The target was a DUF4890 domain-containing protein: MKKTVFFIFAVLFTVFSSIDAQTPVVKKRQMNQQTRINQGVKSGELTKRETVKLQKQQRNVRKTKRAAKADGVVTRGERAVIQHKQNKANRNIYRKKHNQLDRD

The starting nanobody, numbered sequentially along its chain: QVQLVESGGGLVQAGGSLRLSCAASGIINSDYAVAWYRQDPGKQRALVARIYPDGIIVYDDSVKGRFTISRDNAKNTVHLQMNSLKPEDTAVYYCNAFNLDSDRNYWGQGTQVTVSS

Here is the predicted structure of the unmutated complex.
């Protein structure tokens, strides 16, 4: 009596409609800016007060991104707002790391 | 725990105006982004306008210069002033509030806007 072994090859194409795919530059910039803040803390370039302010600004950008993604679709206008806020955050990180204030 | 009720929809001739209102039963404060969406038959809801918590506003390109979103935190209301209406603006309009701390979405039941040529 032969046992028939059926090999089922299921090709799972998992197509995720990723919300991150609608804002890939935003994600990369978020990671870069957090790394630069962390480095500024370790090096002493950022004071405690400066670090709190920069992290609050990062939270605001994340909240804006979450609101824009609330329905699963990020519009062109919403991407522009997120990018505008990331540009402001970038300038603030640079200024705080290159001012005369240092962490004691 | 937030209930949203839209009003102000109706029938209007092309070139006319409508003012949509959204009354909230809970406090809509700086923890919320507020928006208006539209839904065409057989389609997903599409963003018309949003006010982010810091007061920045986004409009869909098709309504820029014609529609104005506003919020009145003292009255706990959201409005959409719709000017220079076109037949293409015909849809069901929904008020939306998104809580940025809980990630909860709140939706009204919608109000019909019909623009006749």
């Amino acid at each position: 009596m032969k046992k028939t072994v059926f090999f089922i090859f299921a090709v799972l194409f998992t197509v995720f409609s990723s919300i991150d795919a609608q804002t890939p530059v935003v994600k990369k910039r978020q990671m870069n800016q957090q790394t630069r803040i962390n480095q500024g803390v370790k090096s002493g370039e950022l004071t405690k007060r400066e670090t709190v302010k920069l992290q609050k600004q990062q939270r605001n950008v994340r909240k804006t991104k979450r609101a824009a993604k609330a329905d699963g679709v990020v519009t062109r206008g919403e991407r522009a707002v997120i990018q505008h806020k990331q540009n402001k955050a970038n300038r603030n990180i640079y200024r705080k790391k290159h001012n005369q204030l240092d962490r004691d | 725990q937030v209930q949203l009720v839209e009003s102000g929809g109706g029938l209007v001739q092309a070139g006319g105006s409508l003012r949509l209102s959204c009354a909230a039963s809970g406090i809509i404060n700086s923890d919320y982004a507020v928006a208006w969406y539209r839904q065409d038959p057989g389609k997903q809801r599409a963003l018309v306008a949003r006010i982010y918590p810091d007061g920045i506003i986004v409009y869909d390109d098709s309504v820029k210069g014609r529609f104005t979103i506003s919020r009145d935190n003292a009255k706990n209301t959201v409005h959409l002033q719709m000017n220079s209406l076109k037949p293409e603006d015909t849809a069901v309009y929904y008020c939306n509030a998104f809580n940025l701390d809980s990630d909860r979405n709140y939706w009204g039941q919608g109000t019909q806007v019909t623009v006749s040529s």

All structures and outcomes here were computed predictions, and none was measured in a laboratory.

## Round 1: Position 52

The first mutation was tyrosine 52 to phenylalanine in the binder's CDR2. The tyrosine lay against target Thr64 and Ala67 and hydrogen-bonded to Glu78. The prediction suggested that this may render the binder far more potent at binding, and the variant became the reference.

Phe52 touched all three target residues plus Ala68, without the hydrogen bond. Burying a hydroxyl beside these small side chains probably cost more than the bond repaid.

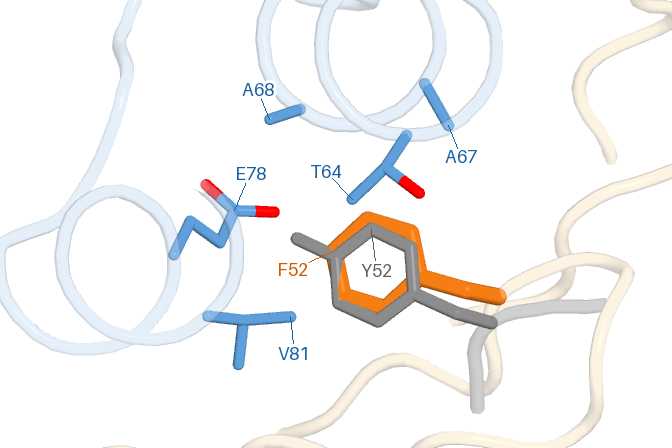
Tyrosine 52 (gray) to phenylalanine (orange), with target Thr64, Ala67, Ala68, Glu78 and Val81 in blue. The close-ups each come from a single predicted structure, whose polar contacts are dashed; a bond that most other predictions lack is treated as absent in the text.

## Round 2: Positions 52 and 100

Phenylalanine 52 to leucine came with leucine 100 to phenylalanine in CDR3. Phe52 covered target Thr64, Ala67, Ala68 and Glu78, while Leu100 met Lys63, Arg66 and Ala67. The change was predicted to hurt binding severely.

The binder could not be placed reliably on the target, so no contacts explained the loss, and neither mutation could be singled out.

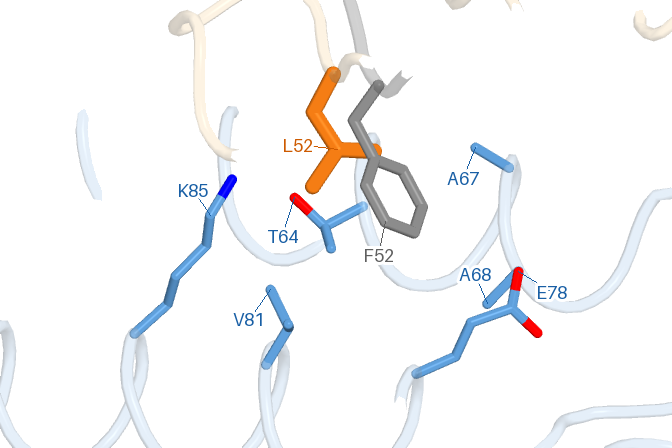
Phenylalanine 52 to leucine, near target Thr64, Ala67, Ala68 and Glu78.

## Round 3: Position 98

Phenylalanine 98 to tryptophan enlarged a CDR3 ring that rested on target Arg66, Ala67 and Ala70. Introducing it greatly decreased predicted affinity.

No dependable binding arrangement emerged. The double ring may have been too large for the space against the target helix.

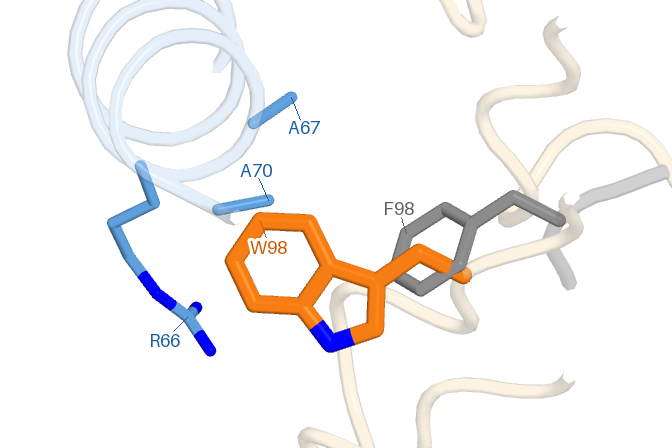
Phenylalanine 98 to tryptophan, beside target Arg66, Ala67 and Ala70.

## Round 4: Position 105

Asparagine 105 to histidine replaced a CDR3 residue hydrogen-bonded to the backbone of target Ala70. The variant was expected to bind less strongly than the reference.

His105 kept that bond and leaned on Ala70, and binder Asp31 gained a salt bridge to target Lys63. These contacts did not explain the decline.

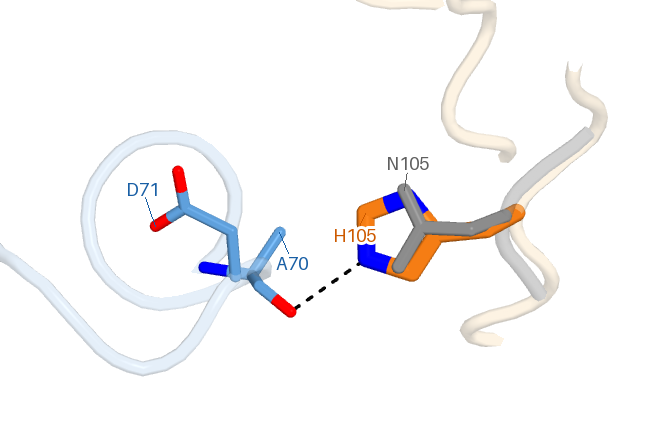
Asparagine 105 to histidine, beside target Ala70 and Asp71.

## Round 5: Position 103

Aspartate 103 to glutamate lengthened a CDR3 side chain that formed a salt bridge with target Arg66. It was best thought of as roughly neutral for predicted binding, and the reference stood.

Glu103 kept the bridge and also lay along Arg66. That flexible arginine apparently accommodated either length of acid.

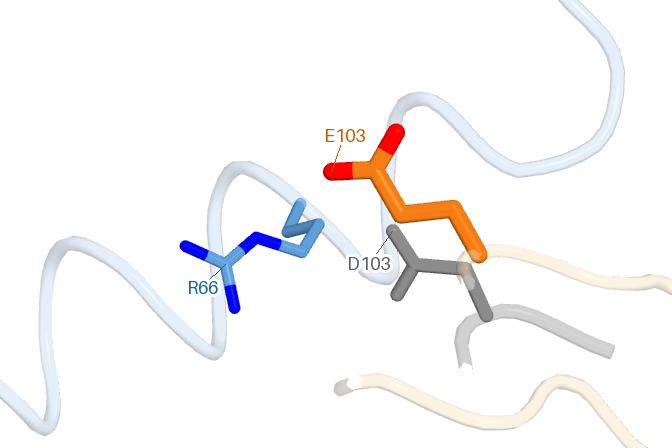
Aspartate 103 to glutamate, with target Arg66.

## Round 6: Position 56

Isoleucine 56 to leucine altered a CDR2 residue touching target Val81. Modelled binding was impaired.

Leu56 still touched Val81, leaving the cause unclear. Moving the side chain's branch away from the backbone may have worsened the fit.

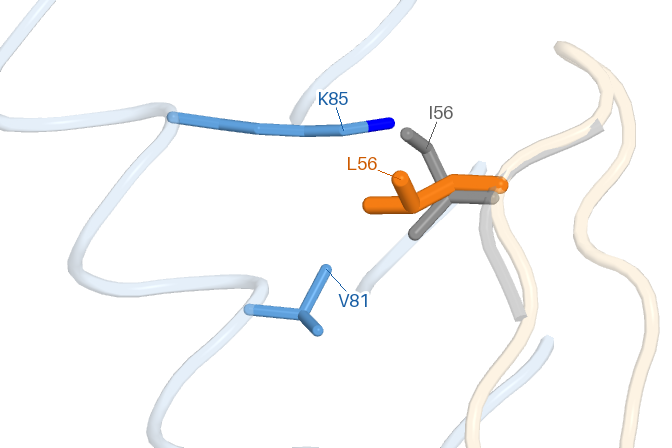
Isoleucine 56 to leucine, near target Val81 and Lys85.

## Round 7: Positions 56 and 103

Isoleucine 56 to threonine was paired with aspartate 103 to glutamate. The old residues contacted target Val81 and Arg66, respectively. Modelling indicated that the pair may make the binder more potent at binding, and both entered the reference.

Thr56 stayed on Val81 and also met target Lys85, forming a hydrogen bond. Glu103 behaved as before, and binder Asp54 gained contact with target Asn60. Since Glu103 alone had been neutral, threonine probably supplied the gain, keeping isoleucine's branching while offering the lysine a hydroxyl.

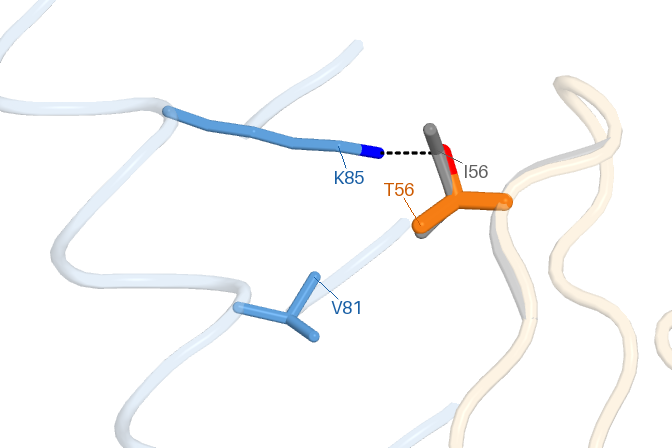
Isoleucine 56 to threonine near target Val81 and Lys85, with the old binder overlaid on the new pose.

## Round 8: Positions 100 and 101

Leucine 100 to threonine accompanied aspartate 101 to glycine in CDR3. Leu100 touched target Lys63, Arg66 and Ala67, with a backbone hydrogen bond to Arg66, while Asp101 by then had no consistent partner. The change was predicted to help binding, and both mutations were carried forward.

Thr100 retained the Lys63 contact and backbone bond, and Gly101 only grazed Arg66. Binder Asp31 formed a salt bridge with target Lys63 and binder Pro53 settled against that lysine, although binder Val58 lost target Val81. A less bulky, more flexible loop may have let the other loops approach, but the two mutations' contributions were not separated.

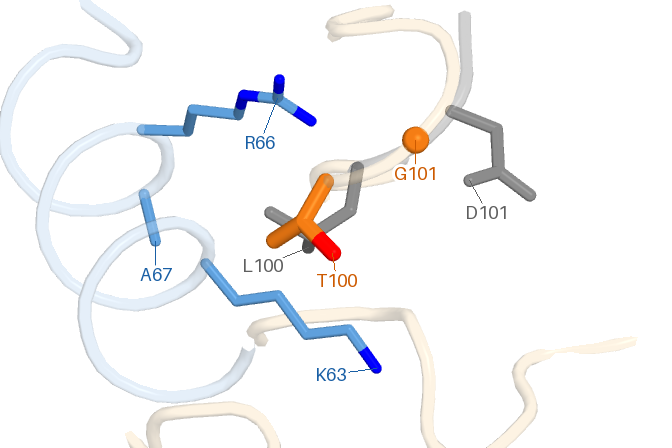
Leucine 100 to threonine and aspartate 101 to glycine, with target Lys63, Arg66 and Ala67.

## Round 9: Positions 98 and 100

Phenylalanine 98 to valine came with threonine 100 to serine. Phe98 spanned target Arg66, Ala67 and Ala70, and Thr100 engaged Lys63 and Arg66. Introducing the pair decreased computed affinity.

Val98 reached only Ala70, and Ser100 kept Lys63 but lost the backbone bond to Arg66. Binder Arg50 also lost contact with target Ala67. Together, the smaller residues probably covered too little of the helix.

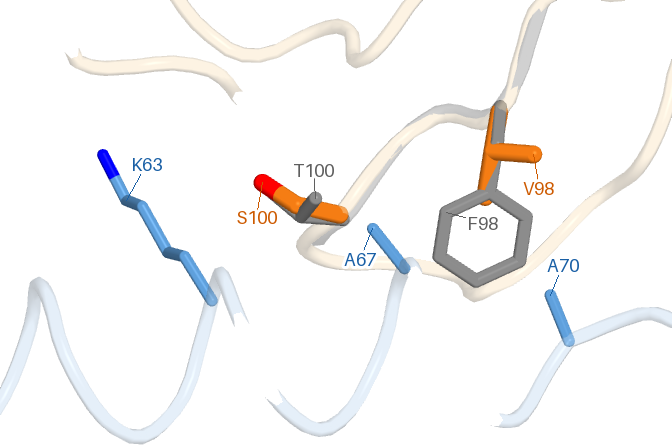
Phenylalanine 98 to valine and threonine 100 to serine near target Lys63, Ala67 and Ala70, with the old binder overlaid on the new pose.

## Round 10: Positions 52 and 56

Phenylalanine 52 to isoleucine was combined with threonine 56 to valine. Phe52 now covered target Thr64, Ala67, Ala68 and Val81, while Thr56 engaged Val81 and Lys85. By prediction, the variant probably bound less strongly.

Ile52 retained only Thr64, and Val56, lacking a hydroxyl, only Val81. The missing ring, the lost hydrogen bond or both could have been responsible.

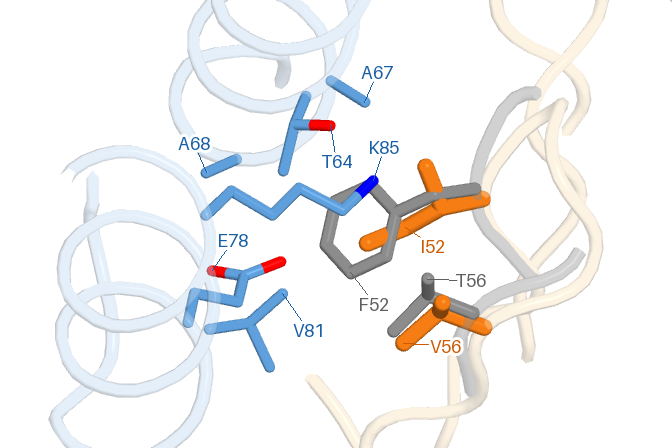
Phenylalanine 52 to isoleucine and threonine 56 to valine, near target Thr64, Ala67, Val81 and Lys85.

## Round 11: Positions 52 and 100

Phenylalanine 52 to tyrosine and threonine 100 to leucine restored two starting residues. Phe52 occupied the patch around target Ala67 and Ala68, and Thr100 met Lys63 and Arg66. The pair amounted to a large downgrade in predicted binding.

Tyr52 regained its bond to target Glu78 but left Val81, and Leu100 again lay on Arg66 and Ala67. Binder Asp31 and Pro53 both lost target Lys63. A buried hydroxyl and a bulkier loop may each have contributed, in keeping with rounds 1 and 8.

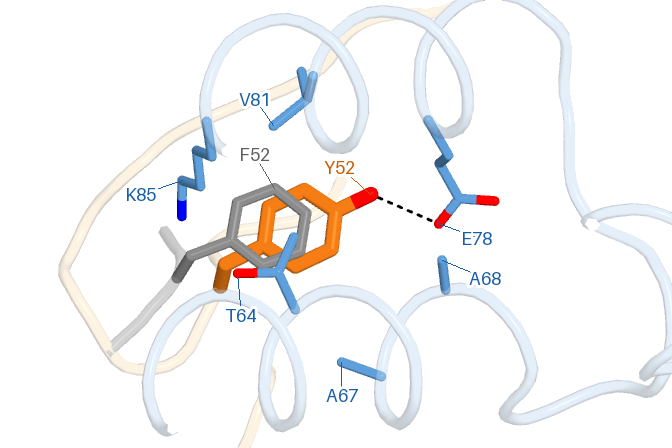
Phenylalanine 52 to tyrosine, near target Thr64, Ala67, Ala68 and Glu78.

## Round 12: Positions 31 and 98

Aspartate 31 to asparagine in CDR1 accompanied phenylalanine 98 to tyrosine. Asp31 paired with target Lys63, and Phe98 covered Arg66, Ala67 and Ala70. Predicted binding was roughly preserved, and the reference was unchanged.

Asn31 hydrogen-bonded to Lys63, and Tyr98 kept the ring's contacts. A neutral partner for the lysine seemed adequate, and this ring position apparently had room for a hydroxyl.

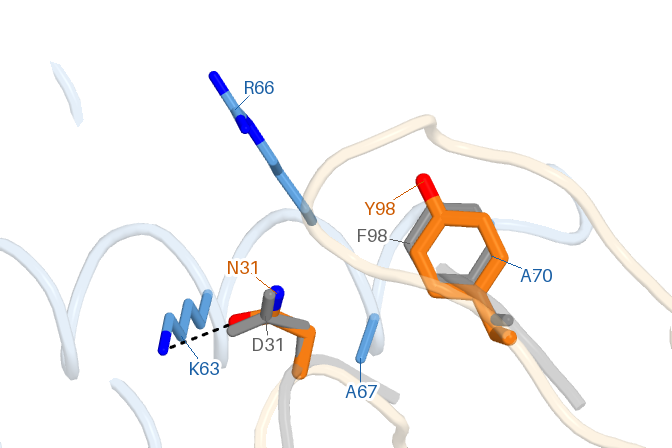
Aspartate 31 to asparagine and phenylalanine 98 to tyrosine, with target Lys63, Arg66, Ala67 and Ala70.

## Round 13: Positions 50 and 52

Arginine 50 to phenylalanine joined phenylalanine 52 to leucine in CDR2. Arg50 touched target Ala67 and formed a salt bridge with Glu78, beside the patch under Phe52. The prediction was that the pair may leave the binder far less potent at binding.

The complex was too uncertain to interpret. Removing the charge or the ring at 52 could have caused the loss.

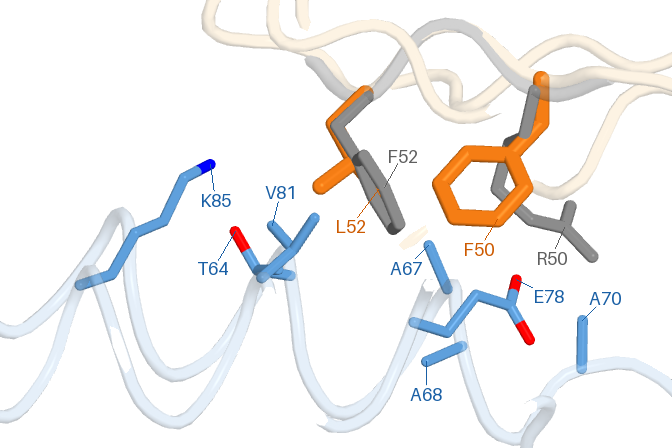
Arginine 50 to phenylalanine and phenylalanine 52 to leucine near target Ala67 and Glu78, with the variant overlaid on the earlier pose.

## Round 14: Position 98

Phenylalanine 98 to glutamate put an acid where the ring met target Arg66, Ala67 and Ala70. The change hurt modelled binding.

Glu98 touched only Ala70 and made no salt bridge to Arg66. Binder Arg50 and Thr100 gained contacts with target Ala67, which apparently could not replace the ring's broad surface.

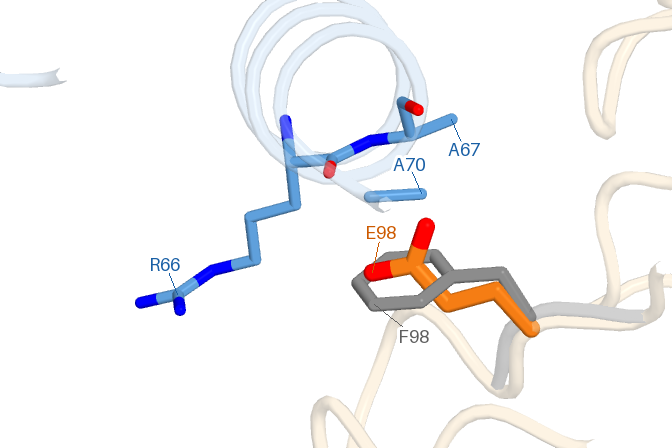
Phenylalanine 98 to glutamate near target Arg66, Ala67 and Ala70, with the old binder overlaid on the new pose.

## Round 15: Positions 33 and 50

Alanine 33 to isoleucine in CDR1 came with arginine 50 to lysine. Ala33 just brushed target Ala67, while Arg50 engaged Ala67 and Glu78. Introducing both sharply decreased predicted affinity.

No trustworthy placement was found. Isoleucine may have crowded the interface, or lysine may have lacked arginine's reach and bonding geometry.

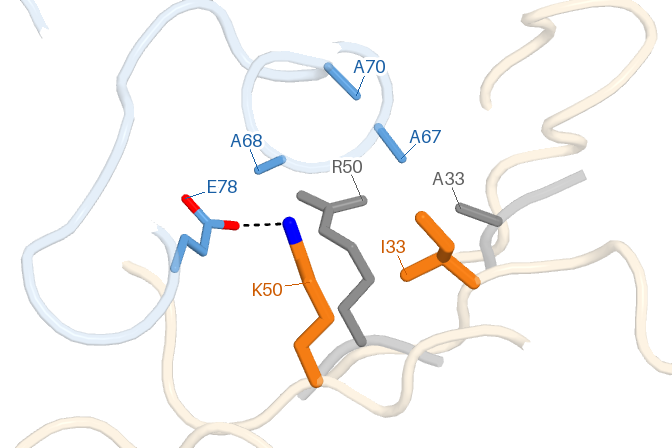
Alanine 33 to isoleucine and arginine 50 to lysine, near target Ala67, Ala68, Ala70 and Glu78.

## Round 16: Positions 31 and 50

Aspartate 31 to serine and arginine 50 to glycine replaced the salt-bridge partners of target Lys63 and Glu78, respectively. The variant was expected to bind far less strongly.

Its position on the target was unresolved. Every variant lacking Arg50 fared this way, suggesting that the arginine mattered, although it was never mutated alone.

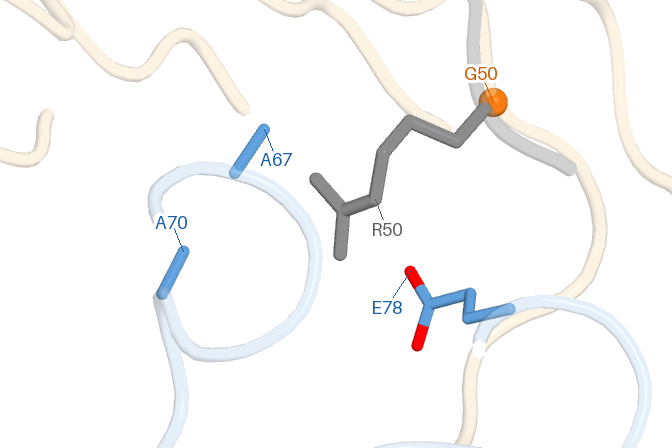
Arginine 50 to glycine near target Ala67, Ala70 and Glu78, with the variant overlaid on the earlier pose.

## What the predictions favored

The best design came from round 8 and was predicted to bind far better than the start. It carried tyrosine 52 to phenylalanine, isoleucine 56 to threonine, leucine 100 to threonine, aspartate 101 to glycine and aspartate 103 to glutamate.

Its sequence: QVQLVESGGGLVQAGGSLRLSCAASGIINSDYAVAWYRQDPGKQRALVARIFPDGTIVYDDSVKGRFTISRDNAKNTVHLQMNSLKPEDTAVYYCNAFNTGSERNYWGQGTQVTVSS

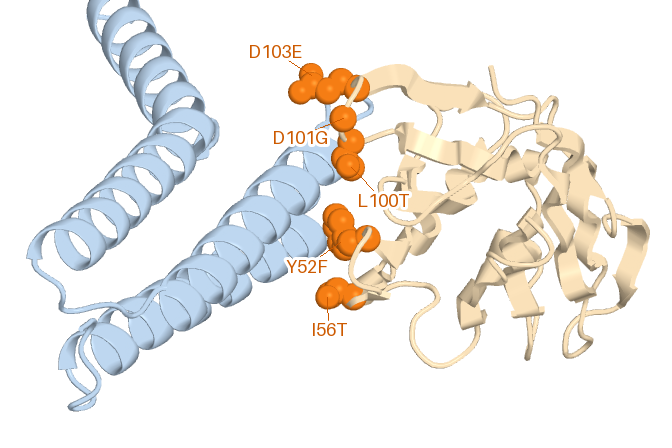
The final complex, with the target pale blue, the binder pale orange and the mutated side chains as orange spheres.

The predictions favored single aromatic rings over the target's alanine-rich helix: phenylalanine at binder position 52, and phenylalanine or tyrosine at 98. Around these, they favored polar partners for the target's charges: Arg50 for Glu78, Thr56 for Lys85, either acid at 103 for Arg66, and aspartate or asparagine at 31 for Lys63. Thr100 with Gly101 suited CDR3.

They disfavored tyrosine at 52, leucine at 56, tryptophan or glutamate at 98, and histidine at 105. On the weaker evidence of paired mutations, they also argued against aliphatic residues at 52 or 98 and against replacing Arg50.